# Substitutions in a minibinder against a Geminicoccus GreA/GreB family elongation factor

The target was a GreA/GreB family elongation factor from Geminicoccus.

Target sequence: MSRAFVKETDDDTADALPDRPVSTERNLVTPSGYRQIEERLAYWRAQDMNAPADDLTAKARIARELRYWTARWSSAELIEPPAEPEQVVFGTTVTLRHPDDRMQVISLVGEDESAPEDGRIAWTAPLARALIGLEEGEVVRFHDEDLEIVTIEPVAESVG

Starting binder sequence: NIEKIEKKLKEKKEILKIMKEILEYMEKIMEKFDEAIVKLEKLNDKKKLKNAQEIDKAYEKEYYNFESDVQEEVWEVISLKIKLEAEKEKEKKQ

The two are predicted to dock like this:
């Protein structure tokens, strides 16, 4: 009889929102990418501490983000950029020569580190997949252009 | 051929702008879906809650797939800008 009342602290609402899709690709990260994941976790933990107790939607969104970033943190495989890369791999910066001799610099990084405006693409992106395994001087055909690999360098690490 | 590249770049930029607008609408819809799901949870209608959660899950998957397409389009616009600059340099040397 006394146990017939409503459970006051049921967390069903916090779990009401479906999970964000988690990539099925290996979660390779640079040292900077690992720090970025840790920063995302810290951010969402702070949001959780500061969320109004009666804003159930906000708490559910925060809980979903925490589940997502915990999964990314747990699956992260830290890869140090190779110091003297002999071929295009994760953690390399590649200088490409276009058919008209213009140069394009791209870095192959983790999926959470992608920033195309800064020349950073996920190692799983189509262009990156086409480049992986190739050496300096090799040519790849991508979107109707032949791209020559001029240099392969380790990706630079950001500090901070 | 500068004119041809400029036309293609203008078209790609307009496509990118529209794609980003679509992302913004999808985000707003996701926000409304989040609100609705929490309300349904409070009302304890398990059948309708489950149906809404399945729709939201599918929608979020499409959102993140489309965001990936937007990132690729950004890359293509950047590549065209570089190509245009190179063609302009060639014509100045003529």
């Amino acid at each position: 009889m006394s146990r017939a009342f409503v459970k006051e602290t049921d967390d069903d609402t916090a779990d009401a929102l479906p999970d964000r899709p988690v990539s099925t690709e290996r979660n390779l990260v640079t040292p900077s990418g690992y720090r970025q994941i840790e920063e995302r976790l810290a951010y969402w933990r702070a949001q959780d501490m500061n969320a109004p107790a009666d804003d159930l939607t906000a708490k559910a969104r925060i809980a979903r983000e925490l589940r997502y970033w915990t999964a990314r943190w747990s699956s992260a495989e830290l890869i140090e950029p190779p110091a003297e890369p002999e071929q295009v791999v994760f953690g390399t910066t590649v200088t490409l020569r276009h058919p008209d001799d213009r140069m394009q610099v791209i870095s192959l990084v983790g999926e959470d580190e992608s920033a195309p405006e800064d020349g950073r693409i996920a190692w799983t992106a189509p262009l990156a997949r086409a480049l992986i395994g190739l050496e300096e001087g090799e040519v790849v055909r991508f979107h109707d252009e032949d791209l020559e690999i001029v240099t392969i360098e380790p990706v630079a690490e950001s500090v901070g | 051929n500068i004119e041809k590249i400029e036309k293609k770049l203008k078209e790609k930029k307009e496509i990118l702008k529209i794609m980003k607008e679509i992302l913004e609408y999808m985000e707003k819809i996701m926000e409304k879906f989040d609100e609705a799901i929490v309300k349904l949870e409070k009302l304890n209608d398990k059948k309708k809650l489950k149906n809404a959660q399945e729709i939201d899950k599918a929608y979020e998957k499409e959102y993140y797939n489309f965001e990936s397409d937007v990132q690729e389009e950004v890359w293509e616009v950047i590549s065209l800008k570089i190509k245009l600059e190179a063609e302009k340099e060639k014509e100045k040397k003529q």

All structures and outcomes described here were predicted by a model, and none was checked by experiment.

## 1. K46H

K46H, in the binder's second helix, had a neutral predicted effect. Neither lysine nor histidine kept up any contact with the target, so the shorter, mostly uncharged side chain apparently had nothing to gain or lose. The starting design remained the running best.

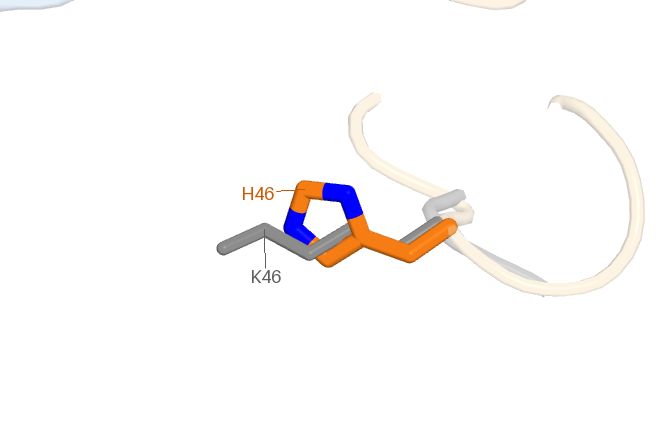
Binder substitution K46H, with the old side chain in gray and the new one in orange; target residues, blue in the close-ups, are too distant to appear here. These views use one predicted model apiece and draw its polar contacts as dashes; the text follows the consensus of the predictions, so the two can differ.

## 2. E31P

Placing proline in the first helix with E31P was predicted to diminish binding. Binder E31 had rested against target R61 and hydrogen-bonded to it through the binder's backbone, whereas the variant could not be placed reliably on the target. Proline lacks the amide hydrogen that a regular helix needs, so it probably distorted the segment facing R61. It was not kept.

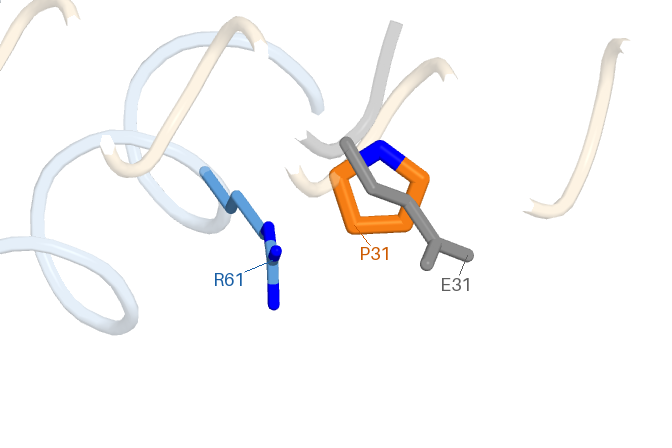
Binder substitution E31P beside target R61.

## 3. K83V

The K83V variant, altered in the second helix, was level with the running best by the score. Binder K83 had lain against target R102, while the shorter valine only grazed target D100 and E145. The lysine's contact therefore seemed to be worth little, perhaps because it brought like charges together. The running best was unchanged.

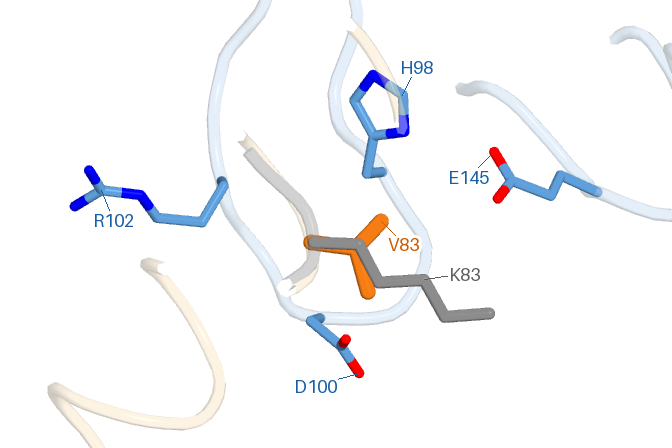
Binder substitution K83V with target H98, D100, R102 and E145.

## 4. Q53K

For Q53K, in the second helix, the predicted effect was negative. Binder Q53 had formed a hydrogen bond to the backbone of target A16 and leaned on target P18. With lysine, the model found no convincing arrangement of the complex. A bond to a main-chain group demands fairly exact geometry, which a longer, charged side chain may have been unable to reproduce. Glutamine stayed.

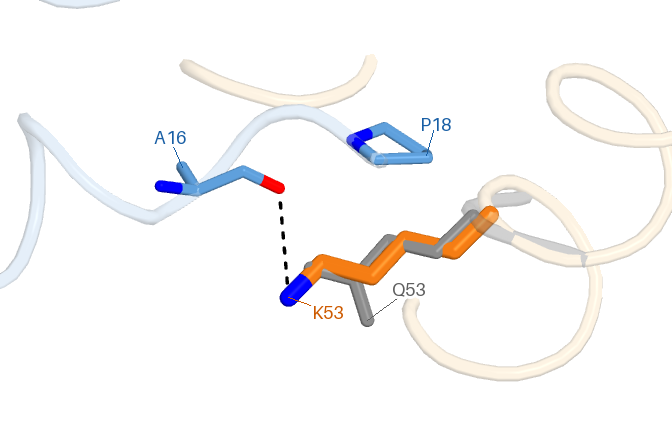
Binder substitution Q53K near target A16 and P18.

## 5. E76K

Reversing a charge in the second helix with E76K was predicted to leave binding about the same. The glutamate had only brushed target H143, and the lysine settled more fully against it. Closer contact alone brought no evident benefit, and the substitution was not carried forward.

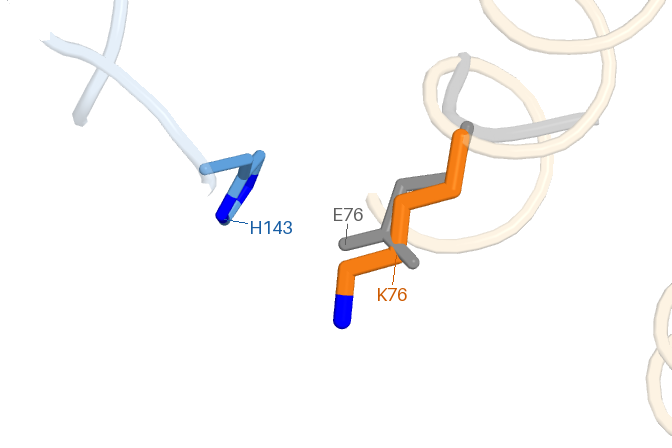
Binder substitution E76K next to target H143.

## 6. V38A

V38A, in the first helix, was inferior by the score. Binder V38 had nestled among target T13, L56 and T57, where its branched hydrocarbon side chain suited the leucine and the threonine methyl groups. The alanine variant had no dependable placement. Its smaller side chain probably left this nonpolar patch underfilled, a cost that alanine's greater preference for helices did not repay. Valine was retained.

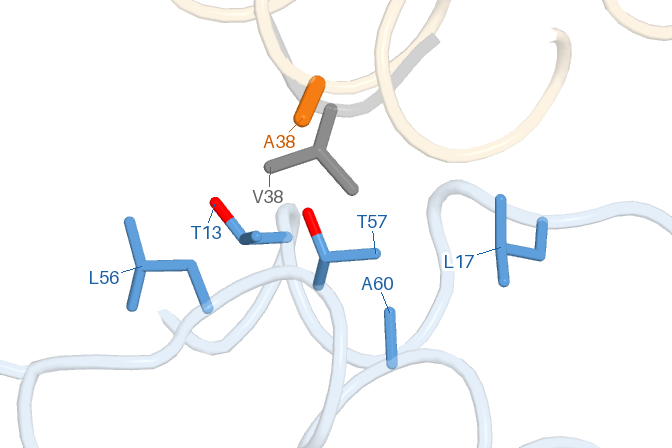
Binder substitution V38A, overlaid on the earlier design's pose, with target T13, L17, L56, T57 and A60.

## 7. E72R

The second-helix substitution E72R was predicted to diminish binding and was dropped. Binder E72 had made only glancing contact with target P126 and H143, yet the model was unsure how the arginine variant would sit on the target. Such light contacts did not explain the loss. Added bulk or reversed charge might have been responsible.

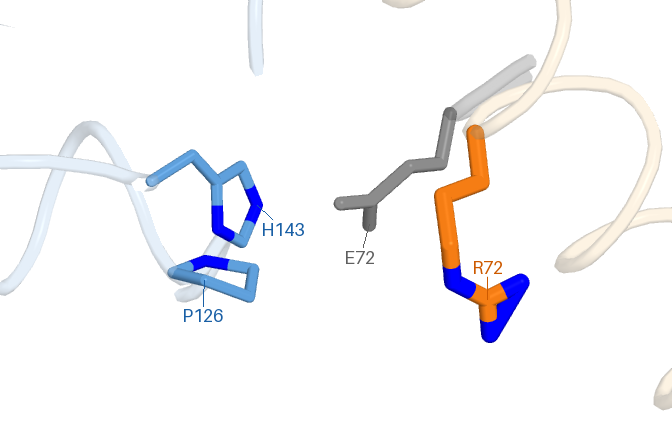
Binder substitution E72R with target P126 and H143.

## 8. I82Q

With I82Q, farther along the second helix, the predicted effect was positive. Binder I82 had touched target R102 and Q104, while the glutamine kept only the R102 contact. A polar amide may have suited these polar neighbors better than a hydrocarbon did, although no new hydrogen bond appeared to account for the gain. This variant became the running best.

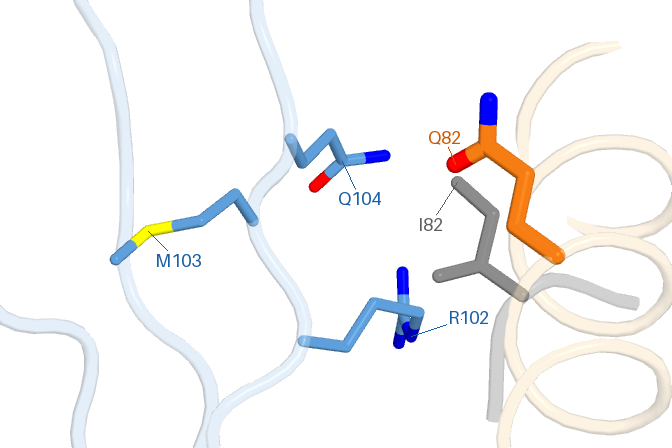
Binder substitution I82Q alongside target R102, M103 and Q104.

## 9. W75Q

Adding W75Q, also in the second helix, gave a variant that was inferior by the score to the new running best. Binder W75 had covered target Q104, I106, I121 and L127, a largely hydrophobic surface. With glutamine there, no trustworthy complex emerged. The likely reason was that an amide pays a price for leaving water and gets little back from isoleucine or leucine side chains. The substitution was discarded.

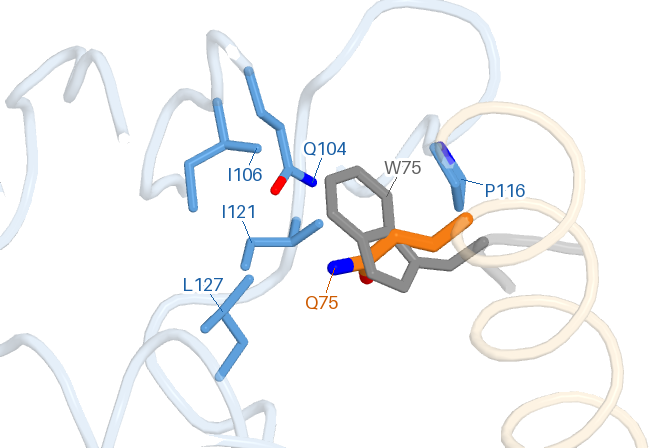
Binder substitution W75Q with target Q104, I106, P116, I121 and L127.

## 10. E31K

E31K, a charge reversal in the first helix, made no appreciable difference to predicted binding. Like glutamate, lysine lay against target R61 and preserved the hydrogen bond from the binder's backbone. Together with the proline result, this suggested that the position depended on intact helical geometry much more than on charge, even beside an arginine. The running best kept E31.

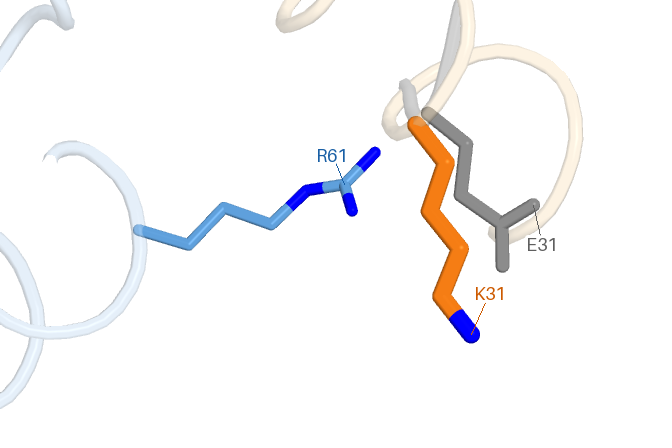
Binder substitution E31K beside target R61.

## 11. W75L

Exchanging the second helix's tryptophan for leucine, W75L, was predicted to boost binding. Where tryptophan had spread over target Q104, I106, I121 and L127, leucine sat against target P116 and I121.

The interface also shifted elsewhere. Binder V74 gained contact with target P116, and binder S79 formed a hydrogen bond to target R102. Meanwhile, binder D56 and K57 lost their packing against target P18, as did binder Y64 against target R20.

Since glutamine had fared poorly here, the site seemed to need nonpolar character without needing a large ring. The smaller leucine may have let the helix settle differently, though the individual shifts could not be weighed separately. W75L joined I82Q in the running best.

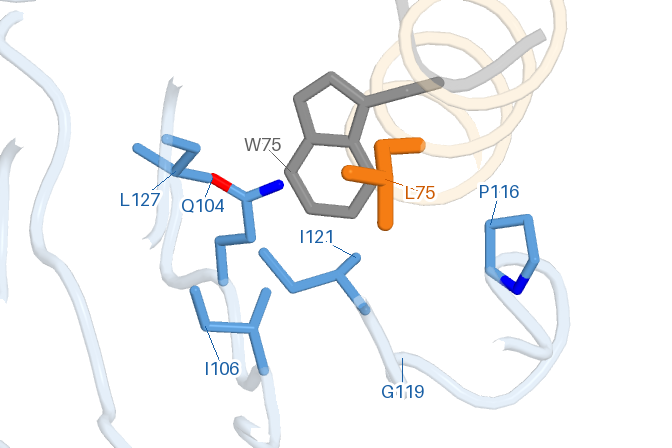
Binder substitution W75L with target Q104, I106, P116, G119, I121 and L127.

## 12. A86H

A86H, toward the end of the second helix, was superior by the score. Alanine had made no lasting contact with the target. Histidine reached target D100 and R102 and hydrogen-bonded to the backbone of D100, in a loop. Its length and polar ring plausibly turned an idle position into an extra anchor.

Contacts also returned between binder K57 and target P18 and between binder Y64 and target R20. Binder E87 came close to target D100, a potentially repulsive pairing of negative charges that did not cancel the gain. A86H was carried forward.

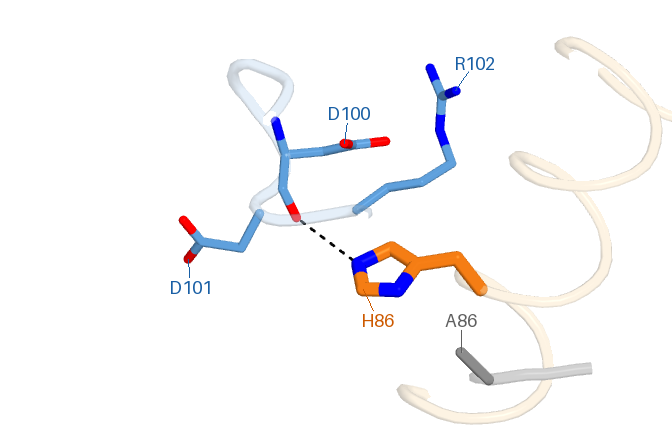
Binder substitution A86H near target D100, D101 and R102.

## 13. Y64W

The predicted effect of Y64W, in the second helix, was neutral. Both aromatic side chains lay against target R20 and P21, but tryptophan lacked the tyrosine's hydrogen bond to R20. Elsewhere, binder V38 picked up contact with target T13. Either the hydrogen bond mattered little or altered packing made up for it. Tyrosine remained in the running best.

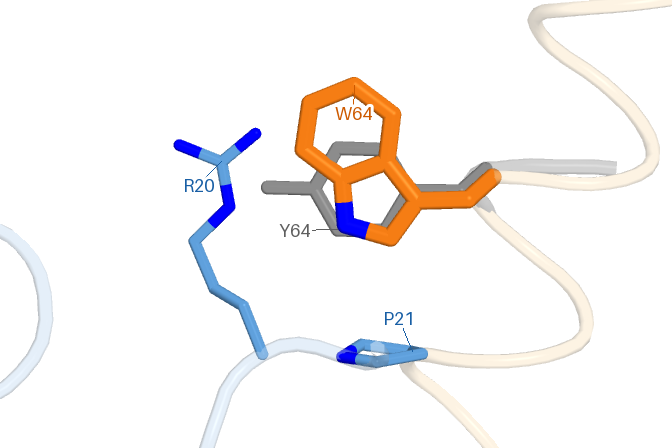
Binder substitution Y64W with target R20 and P21.

## 14. E35W

In the first helix, E35W was predicted to diminish binding. Binder E35 had skimmed target T57 and R61, and tryptophan managed only a faint contact with T57. The variant may have lost a mild attraction to the arginine while leaving a large hydrophobic ring exposed, but these marginal contacts did not settle the cause. It was not adopted.

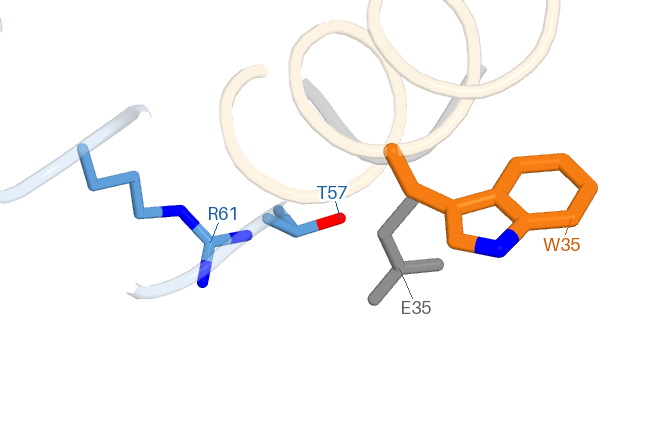
Binder substitution E35W near target T57 and R61.

## 15. S79T

S79T added a methyl group in the second helix, and its predicted effect was positive. Serine had hydrogen-bonded to target R102, whereas threonine bonded to Q104, a nearby strand residue of the target. Threonine keeps the hydroxyl but branches close to the backbone, which may have held that group in a more useful orientation. The substitution entered the running best.

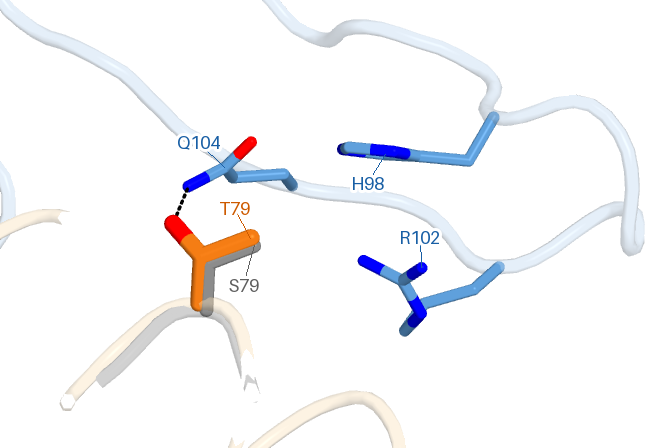
Binder substitution S79T with target H98, R102 and Q104.

## 16. K57Q

By the score, the second-helix variant K57Q was on a par with the running best. Lysine and glutamine both rested against target P18. That contact probably relied on the methylene groups common to both side chains, with little need for a positive charge. The substitution was not kept.

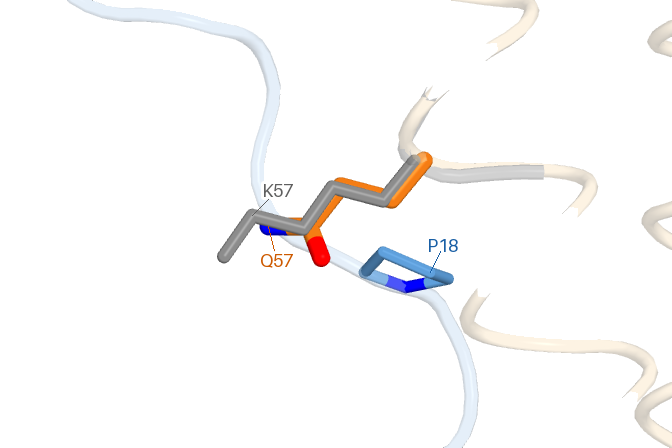
Binder substitution K57Q next to target P18.

## 17. V74I

Enlarging a second-helix side chain with V74I was predicted to leave binding essentially unchanged. Isoleucine met target P116 and E117 just as valine had. This target loop seemed to accommodate the extra carbon without rewarding it, and valine stayed.

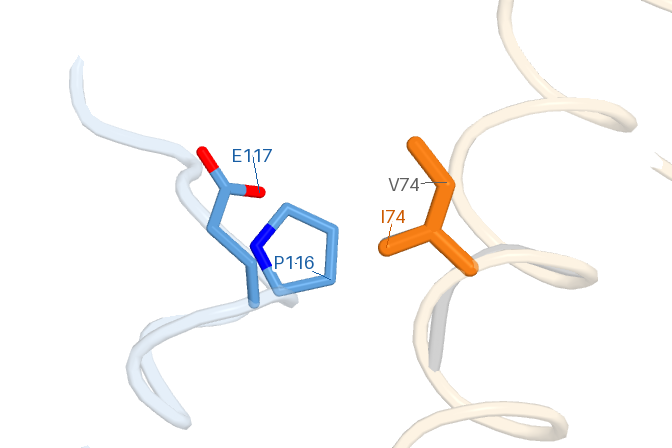
Binder substitution V74I with target P116 and E117.

## The overall best design

The best design combined I82Q, W75L, A86H and S79T, all in the second helix. It was far superior to the starting design by the score, and its interface was predicted with confidence.

Final binder sequence: NIEKIEKKLKEKKEILKIMKEILEYMEKIMEKFDEAIVKLEKLNDKKKLKNAQEIDKAYEKEYYNFESDVQEEVLEVITLKQKLEHEKEKEKKQ

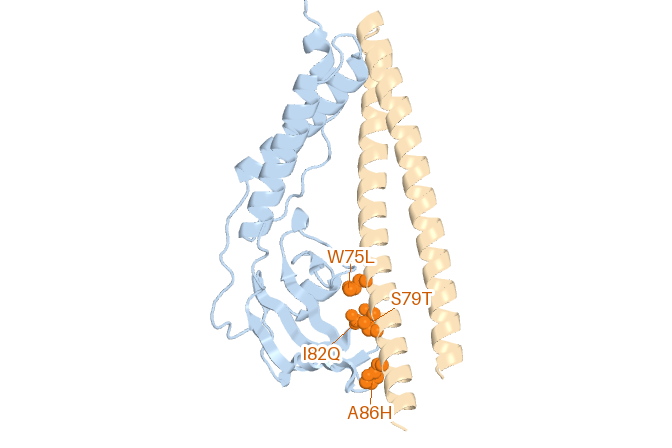
The whole final complex, with the target in pale blue, the binder in pale orange and side chains that differ from the start as orange spheres.

## What this target wanted from a binder

Along the target's N-terminal stretch and the helix bearing its L56 to R64, the predictions favored keeping the starting contacts. Binder position 38 did better with valine's nonpolar bulk against target L56 and T57, and position 53 with a glutamine bonded to the backbone of target A16. Binder D34, D56 and E60 formed salt bridges with target R64, and D34 also with target R61, although these acids were never varied. Either tyrosine or tryptophan served at binder position 64, against target R20 and P21.

Farther along the binder's second helix, the predictions favored a medium-sized hydrophobic residue followed by polar ones. That meant leucine at 75 against target I121, threonine at 79 bonded to target Q104, and histidine at 86 bonded to the backbone of target D100. Glutamine was preferred to isoleucine at binder position 82, even though it was not among the final interface contacts.

The binder substitutions that the predictions argued against were proline at 31, tryptophan at 35, alanine at 38, lysine at 53, arginine at 72 and glutamine at 75. Overall, they favored unbroken helices, nonpolar side chains over the target's hydrophobic patches, and polar groups able to reach hydrogen-bond partners around target D100 to Q104.